Substitutions in a minibinder against a NERD domain-containing protein

The target is a NERD domain-containing protein from a Myxococcales bacterium.

Target sequence: MAAESSQEHLVRTLLRDRFGAALRRIPESTEMTPDYELLSRGARVAVLEVKTLKASVVSEASGWTVERPNAHSWSGTRKDNALARVASHIHKAAKQLRRYAEPKVLVFVNEETMADVLDLEEAVTGHQIYGSETSGYVINTASERIAEGRIREDRWFIDLYIWIDTARGPRTVFPTSGRVECHPATEETVVFRVTSDAGLAIATGVFGCAPST

Starting binder sequence: MSLDDPATYSVYVKKGGKLWGITTVNSDNFDEEVERFIDFAEKYQEENPDEKLVYILIYKNRKKKEIDEFQITFD

Predicted starting complex, target first:
Amino acid sequence: MAAESSQEHLVRTLLRDRFGAALRRIPESTEMTPDYELLSRGARVAVLEVKTLKASVVSEASGWTVERPNAHSWSGTRKDNALARVASHIHKAAKQLRRYAEPKVLVFVNEETMADVLDLEEAVTGHQIYGSETSGYVINTASERIAEGRIREDRWFIDLYIWIDTARGPRTVFPTSGRVECHPATEETVVFRVTSDAGLAIATGVFGCAPST
Amino acid sequence: MSLDDPATYSVYVKKGGKLWGITTVNSDNFDEEVERFIDFAEKYQEENPDEKLVYILIYKNRKKKEIDEFQITFD
Repeated sequence: MAAESSQEHLVRTLLRDRFGAALRRIPESTEMTPDYELLSRGARVAVLEVKTLKASVVSEASGWTVERPNAHSWSGTRKDNALARVASHIHKAAKQLRRYAEPKVLVFVNEETMADVLDLEEAVTGHQIYGSETSGYVINTASERIAEGRIREDRWFIDLYIWIDTARGPRTVFPTSGRVECHPATEETVVFRVTSDAGLAIATGVFGCAPST
Repeated sequence: MSLDDPATYSVYVKKGGKLWGITTVNSDNFDEEVERFIDFAEKYQEENPDEKLVYILIYKNRKKKEIDEFQITFD
């Protein structure tokens, strides 16, 4: 019996405790199988795969060093490959899920501080997203580029995406530049991204998500 | 393009392996923002002396697909 990973355990317990959803592990076989089936009243209503976006460490320093007593610092600049990593996971998950007739759910567990739910949105839509929380995000809907791959069909094959962010808590925008306050998060951020009528039915009927408000 | 998008940094505090949400700051000078960030981190650490915290300044440039990151911790 293959052991449940810590991230898989987190997904199963979080979805059960916070959303009332029952997951049952699918036994491994010689064929690619998804991690879980989603149950409603004892019947499989979806198949569900868990993918982890693991933290990475920048290996190159940007030349920034803090010279202060009793302080330790690190700095770096790197290429942002979060979109490509998300796209690769979508491609792999689609292969694992494609032979099942039930709706398909892909859960991301994000452990990468440099990734956020907008990377998922960019991967799913193919739209370019840029800007910032302060200046406002720009969504370039004329762009159809999917970073790093040909996953256009794969991304729509998944009916529901769930983004569980363990790398950060809720964010608060404070009123003025140069003034910073910190708020500890109380729960992991969970975002549901629906791509089909079947995904909407799962999100609203199984997970209790509000469809428009 | 930095001229079309004001420079914005996300400031995070990491506690127990999880990021704790804070704020986004607006700056056109990264070096000055790092210095302000360090001053913030020192003040916050003084107010939370028993906690082991990682202070993280992130600039995620979605247009260029680049990430700048600065982290600091205190003994």

All structures and binding outcomes here are computed predictions, with no measurements behind them.

Binder Gly21 only grazes target Cys182. Is the interaction likely to be reinforced by tyrosine in place of Gly21?

Prediction: No, it is likely left as is. The new ring rests against target Arg171, and binder Trp20 meets target Gly169 and Pro170, to no evident benefit. The starting binder remains the working design.

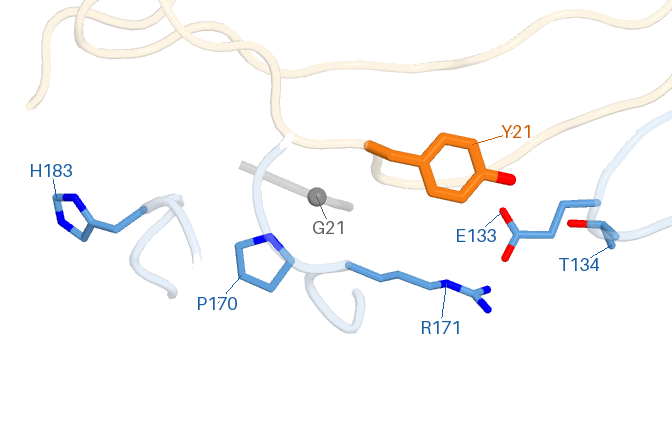
Tyrosine (orange) in place of Gly21 (gray), with target Pro170 and Arg171 among the residues in blue. Throughout, dashed lines are the polar contacts of just the one model drawn; the text goes by what most predictions agree on, which may be fewer bonds.

Binder Leu19 lies against target Thr113, while Thr8 brushes target Ser132 and Ile22 brushes target Phe174 and Cys182. How does binding shift, if at all, with isoleucine in place of Thr8, phenylalanine in place of Leu19 and methionine in place of Ile22?

Prediction: It does not shift appreciably. Ile8 and Phe19 find no lasting partner and Met22 only skims the target, suggesting that these side chains matter little here. None is kept.

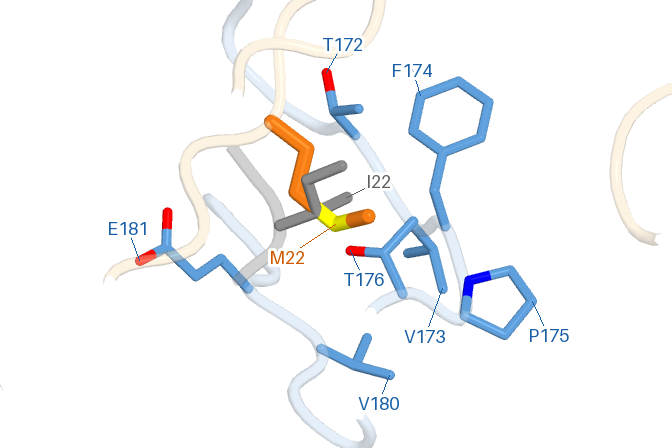
Methionine in place of Ile22, with target Thr172, Phe174, Val180 and Glu181.

Binder Ile58 touches target Met114. Glu69, on the binder's fourth strand, touches target Trp74 and pairs its backbone with target Gly76. Does a mutant with alanine in place of Ile58 and tyrosine in place of Glu69 deserve priority?

Prediction: Not particularly; expected binding is about the same, and neither is kept. Ala58 still reaches Met114 and Tyr69 spreads onto target Ser75, but the binder shifts and its Glu35 loses a salt bridge to target Arg68.

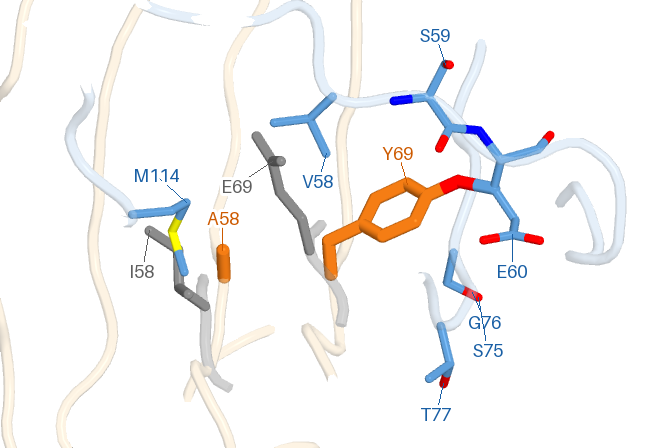
Alanine in place of Ile58 and tyrosine in place of Glu69, with target Ser75, Gly76 and Met114.

Ile38, on the binder's helix, contacts target Val66 and Arg68. Binder Ile67 pairs its backbone with target Arg78 and nestles against Arg78, Asp80 and Met114. Does binding drop with methionine in place of Ile38 and tryptophan in place of Ile67?

Prediction: Yes, modelled binding drops sharply, and the mutant is discarded. Both positions keep their partners, but the binder moves and its Lys60 loses a hydrogen bond to the target Met114 backbone. The bulky indole may fit poorly, though the methionine could share the blame.

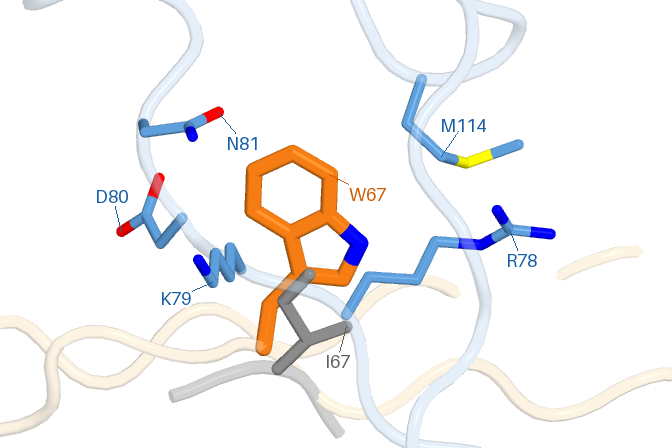
Tryptophan in place of Ile67, with target Arg78, Asp80 and Met114, the old binder overlaid on the new pose.

Binder Glu69 lies against target Trp74 and pairs with target Gly76. In which direction does glutamine in place of Glu69 move affinity?

Prediction: Neither; affinity is likely unchanged. The neutral amide preserves both contacts, so the negative charge appears dispensable. The working design stays as it is.

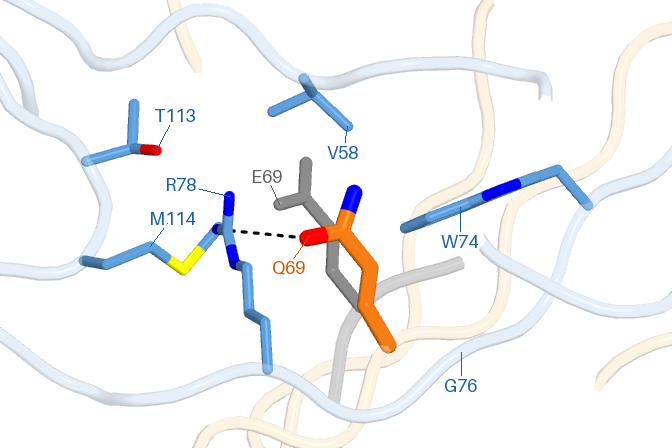
Glutamine in place of Glu69, with target Trp74, Gly76 and Met114.

Binder Asp31 just reaches target Trp64, and binder Phe74 covers target Ala71. Do asparagine in place of Asp31 and methionine in place of Phe74 make the binder less effective?

Prediction: Yes, it is expected to bind less well, and neither is kept. Both positions retain their partners, so the contacts offer little explanation. A flexible methionine may cover Ala71 less well than a flat ring, but the two effects are not separated.

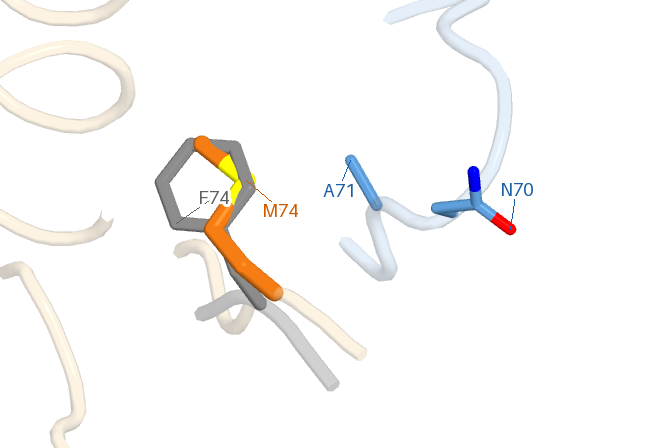
Methionine in place of Phe74, with target Asn70 and Ala71.

Binder Glu69 and Gln71 both touch target Trp74, and their backbones pair with target Gly76 and Trp74, respectively. Are valine in place of Glu69 and glutamate in place of Gln71 likely to reinforce the interaction?

Prediction: Yes, it is likely reinforced, and both enter the working design. The pairing survives, Val69 adds contact with target Met114, and a shift brings binder Tyr12 and Lys18 into new interactions with target Arg168. Valine is hydrophobic and favors strands, which plausibly suits this spot, although this mutant alone cannot assign the credit.

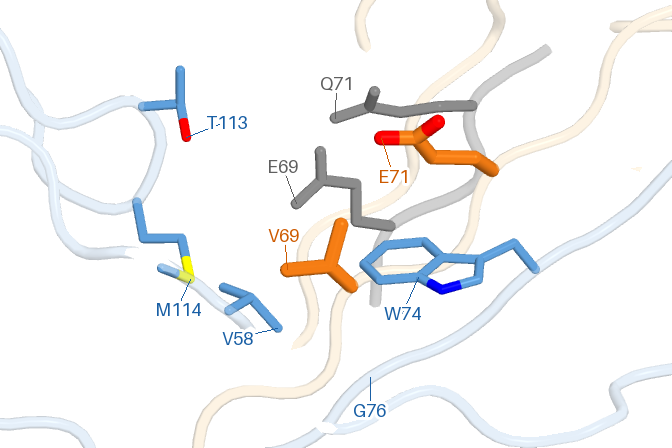
Valine in place of Glu69 and glutamate in place of Gln71, with target Val58, Trp74 and Met114.

Val25, on the binder's second strand, has no lasting target contact. What happens to binding with isoleucine in place of Val25?

Prediction: Computed binding shifts downward, so valine stays. Ile25 hardly reaches target Gly131, while binder Phe37 and Ile38 lose contact with target Trp64. The extra bulk may indirectly disturb how the helix sits.

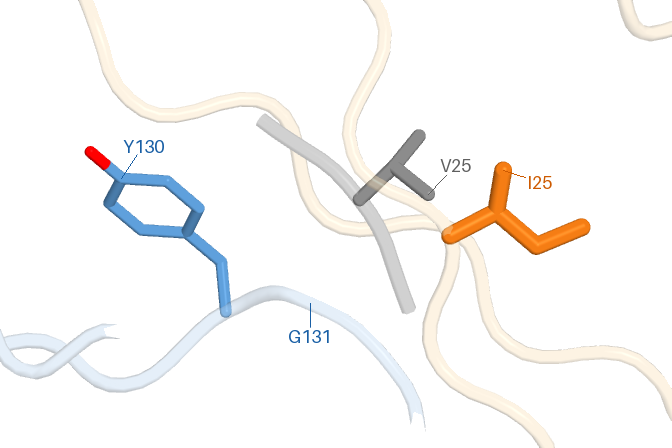
Isoleucine in place of Val25, with target Tyr130 and Gly131.

Ser10, on the binder's first strand, also lacks a regular target partner. Should threonine in place of Ser10 be prioritized?

Prediction: No; predicted binding falls, and serine stays. Thr10 finds no partner either, but the binder moves, separating its Phe37 from target Trp64 and its Asn26 from target Tyr130. No local contact explains this, so the effect is probably indirect.

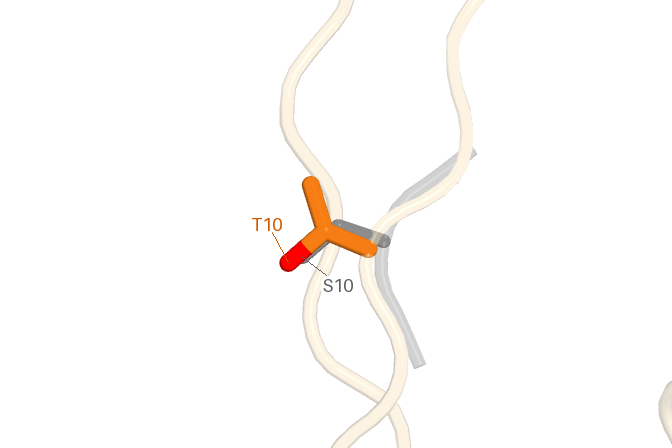
Threonine in place of Ser10, the old binder overlaid on the new pose, with no target residue near enough to draw.

Binder Val34 skims target Trp64, and binder Lys65 pairs its backbone with target Asp80. Judge the mutant with methionine in place of Val34 and arginine in place of Lys65: does binding drop?

Prediction: No, it is expected to hold steady, and neither is adopted. Met34 settles against Trp64 and Arg65 forms salt bridges with target Asp80 and Glu122. Losses elsewhere, including binder Arg62's bridge to Asp80, may offset these gains.

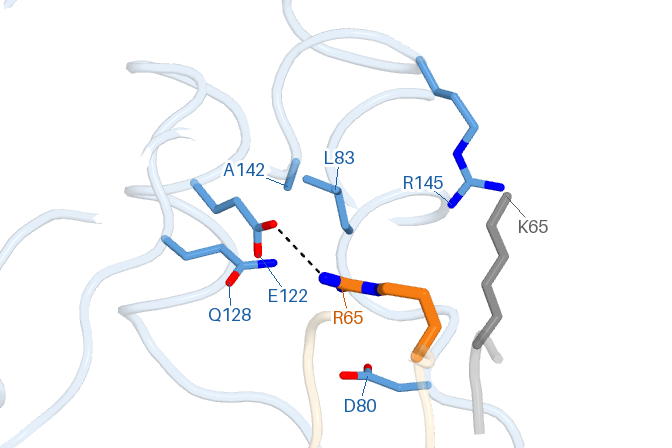
Arginine in place of Lys65, with target Asp80, Leu83 and Glu122.

Binder Lys60 bonds to the target Met114 backbone and forms a salt bridge with target Asp119. Binder Asp75 hydrogen-bonds to target Asn70 and His72, while Val25 has no stable partner. Which way does affinity move with alanine in place of Val25, aspartate in place of Lys60 and lysine in place of Asp75?

Prediction: Downward; affinity likely drops steeply, and the mutant is discarded. The binder cannot be placed reliably, so its new contacts are unknown. Repulsion between Asp60 and target Asp119 is plausible, but any of the substitutions could contribute.

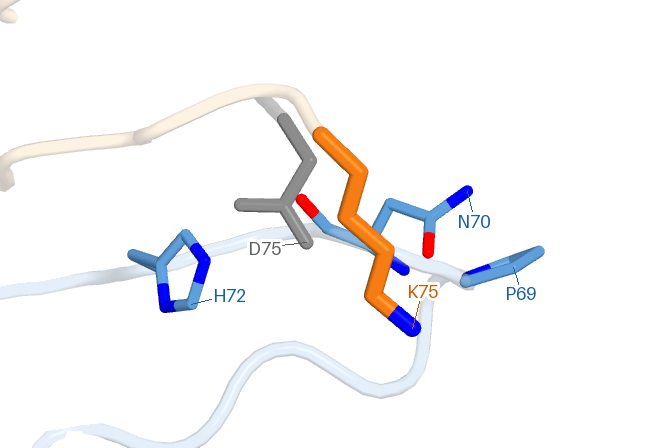
Lysine in place of Asp75, overlaid on the working design's pose, with target Pro69, Asn70 and His72.

Binder Asp68, on the fourth strand, touches and hydrogen-bonds to target Thr77. Does threonine in place of Asp68 render the binder less effective?

Prediction: No, it is predicted to be more effective, and Thr68 joins the working design. The hydrogen bond persists, and no new contact explains the gain. Threonine's preference for strands may steady this paired segment, or removing the charge may help.

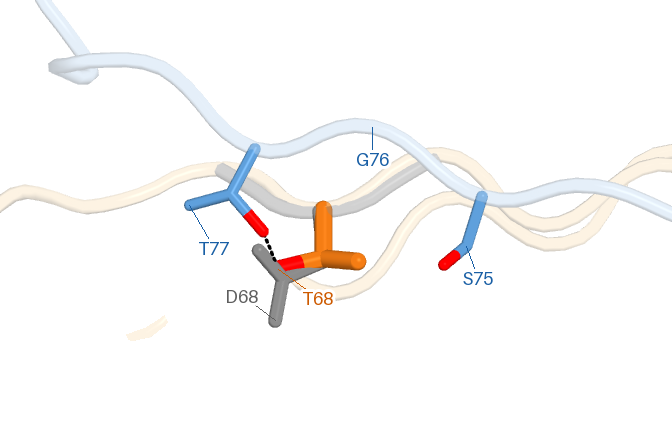
Threonine in place of Asp68, with target Ser75, Gly76 and Thr77.

Binder Lys60 still engages target Met114 and Asp119, and binder Lys65 pairs with target Asp80. Is the interaction likely to be strengthened by glutamate in place of Lys60 and arginine in place of Lys65?

Prediction: No, it is likely severely undermined, and both lysines stay. Glu60 forms a salt bridge with target Arg168 but sits close to the like charges of target Asp80 and Asp116. Since an earlier mutant tolerates Arg65, repulsion at position 60 is the likelier cause.

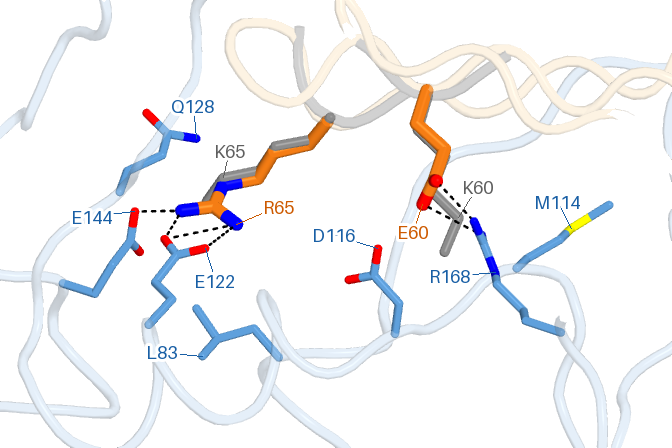
Glutamate in place of Lys60 and arginine in place of Lys65, with target Asp116, Glu122 and Arg168, the old binder overlaid on the new pose.

Binder Leu19 touches target Thr113 and Arg168 and makes backbone hydrogen bonds with target Ala167 and Gly169. Binder Val25 grazes target Tyr130, and Thr68 bonds to target Thr77. Should a mutant with proline in place of Leu19, threonine in place of Val25 and aspartate in place of Thr68 take priority?

Prediction: No; modelled binding falls a long way, and none is kept. Pro19 touches Ala167 and Arg168 but loses the backbone bonds, consistent with proline's missing amide hydrogen. Thr25 has no stable contact, and Asp68 keeps its bond yet reverses a favorable substitution, so the damage may be shared.

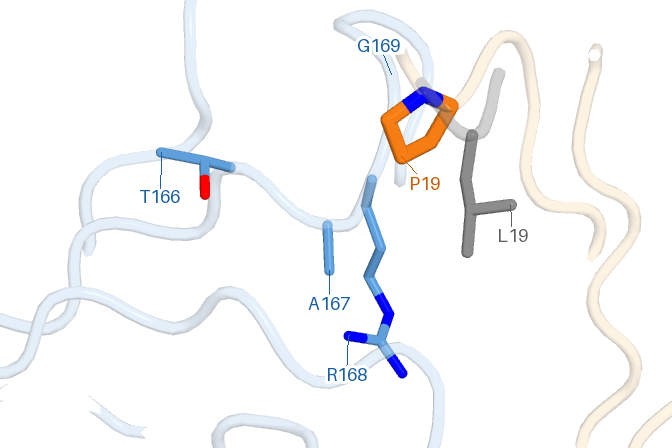
Proline in place of Leu19, with target Ala167, Arg168 and Gly169, the old binder overlaid on the new pose.

Binder Tyr12 leans on target Arg168 and hydrogen-bonds to it and to target Asp116. Does binding drop with phenylalanine in place of Tyr12?

Prediction: No, computed binding holds steady, and tyrosine stays. Phe12 gives up the hydrogen bonds but contacts target Thr113 and Arg168 in a shifted pose. The hydroxyl seems dispensable, perhaps because new contacts elsewhere compensate.

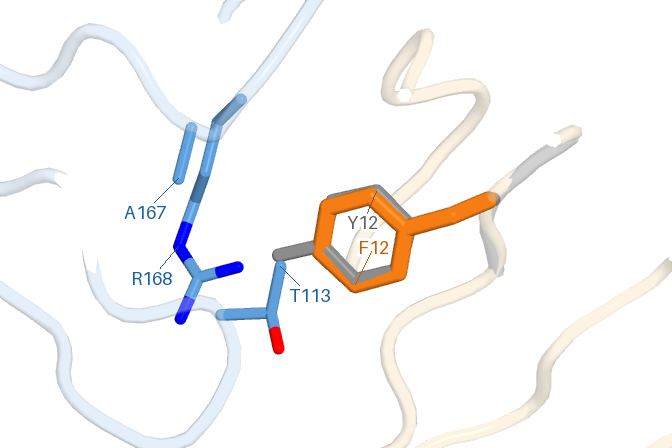
Phenylalanine in place of Tyr12, with target Thr113, Ala167 and Arg168, the old binder overlaid on the new pose.

Binder Lys18 lies along target Ala167 to Gly169 and bonds to the target Glu187 backbone. Binder Thr24 touches target Tyr130 and pairs with target Gly131, while binder Phe70 meets target Trp64 and Ser75. In which direction do aspartate in place of Lys18, serine in place of Thr24 and tyrosine in place of Phe70 shift affinity?

Prediction: Upward; affinity likely rises, and all three enter the working design. Asp18 has no lasting contact, Ser24 hydrogen-bonds to target Thr172, and Tyr70 keeps the old ring's partners. The binder resettles, bringing its Pro6 onto target Tyr130 and Gly131. The gain may come from this new seating, and no single substitution can claim it.

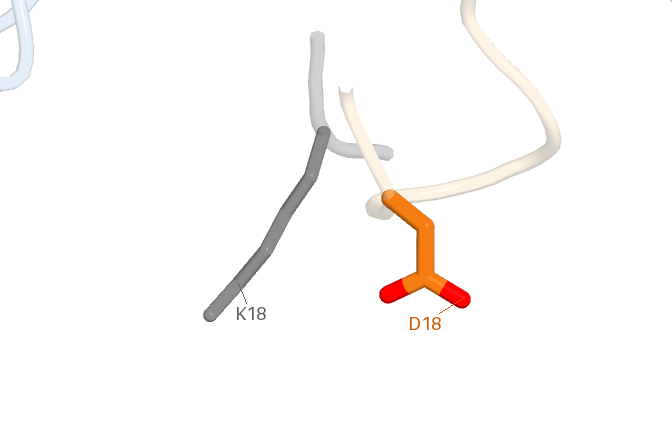
Aspartate in place of Lys18, the old binder overlaid on the new pose, with no target residue near enough to draw.

Binder Glu71 rests on target Trp74, pairs with its backbone and makes a further hydrogen bond to it. Does glutamine in place of Glu71 make the binder less effective?

Prediction: No, it is expected to be about equally effective, and glutamate stays. Gln71 loses only the extra hydrogen bond. This hints that Val69 drives the earlier gain at positions 69 and 71, although the surrounding sequence now differs.

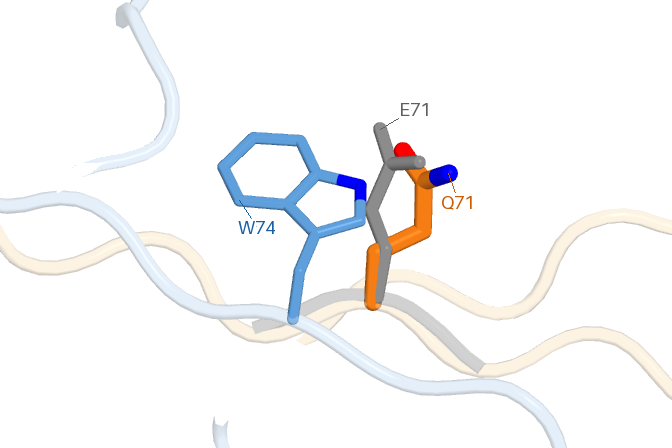
Glutamine in place of Glu71, with target Trp74.

Binder Glu42 lies against target Arg68 in a salt bridge, and binder Ile72 touches target Trp64 and Val66. Are aspartate in place of Glu42 and tryptophan in place of Ile72 likely to reinforce the interaction?

Prediction: No, it is likely undermined, and neither is kept. Asp42 retains the bridge, while Trp72 leaves Trp64 and spreads over target Val66, Arg68, Ala71 and Ser73. Binder Ile38 loses Trp64 and Val66, and binder Glu35 loses its bridge to Arg68. The indole may crowd the helix aside, though the shorter acid could also matter.

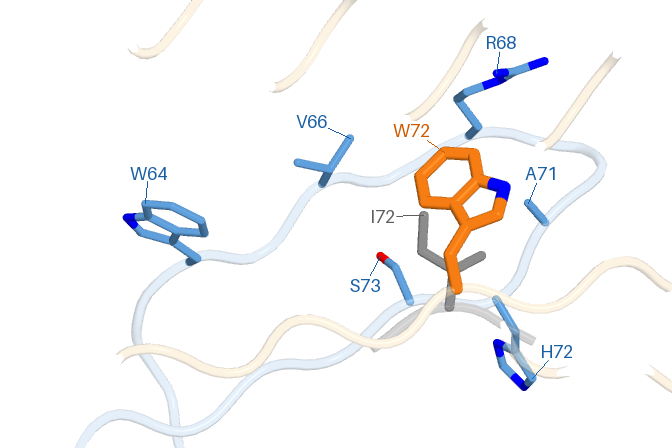
Tryptophan in place of Ile72, with target Trp64, Val66, Arg68 and Ala71.

The best design overall carries Asp18, Ser24, Thr68, Val69, Tyr70 and Glu71. It is predicted to bind far better than the starting binder, with a confidently modelled interface.

Final binder sequence: MSLDDPATYSVYVKKGGDLWGITSVNSDNFDEEVERFIDFAEKYQEENPDEKLVYILIYKNRKKKEITVYEITFD

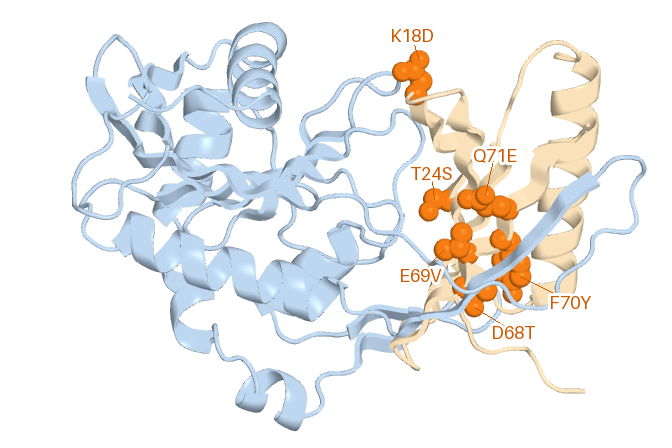
The final complex, with the target in pale blue, the binder in pale orange and the substituted side chains as orange spheres.

The predictions favor a binder whose residues 65 to 75 pair, backbone to backbone, with the target stretch from Asn70 to Asp80. Along it they favor threonine at 68 and probably valine at 69, and accept glutamate or glutamine at 71. The best design has aromatic rings at 70 and 74 and isoleucines at 38, 67 and 72, which together cover target Trp64, Val66, Ala71 and Met114.

They also favor complementary charge: binder Lys60, Arg62 and Lys65 face target Asp80, Asp116, Asp119 and Glu122, while acids at binder positions 35, 39 and 42 meet target Arg68. They argue against an acid at 60, tryptophan at 67 or 72, proline at 19 and methionine at 74, though each is seen only alongside other substitutions. Even slight enlargements at 10 and 25, which scarcely meet the target, lower predicted binding, and added contacts alone do not reliably raise it.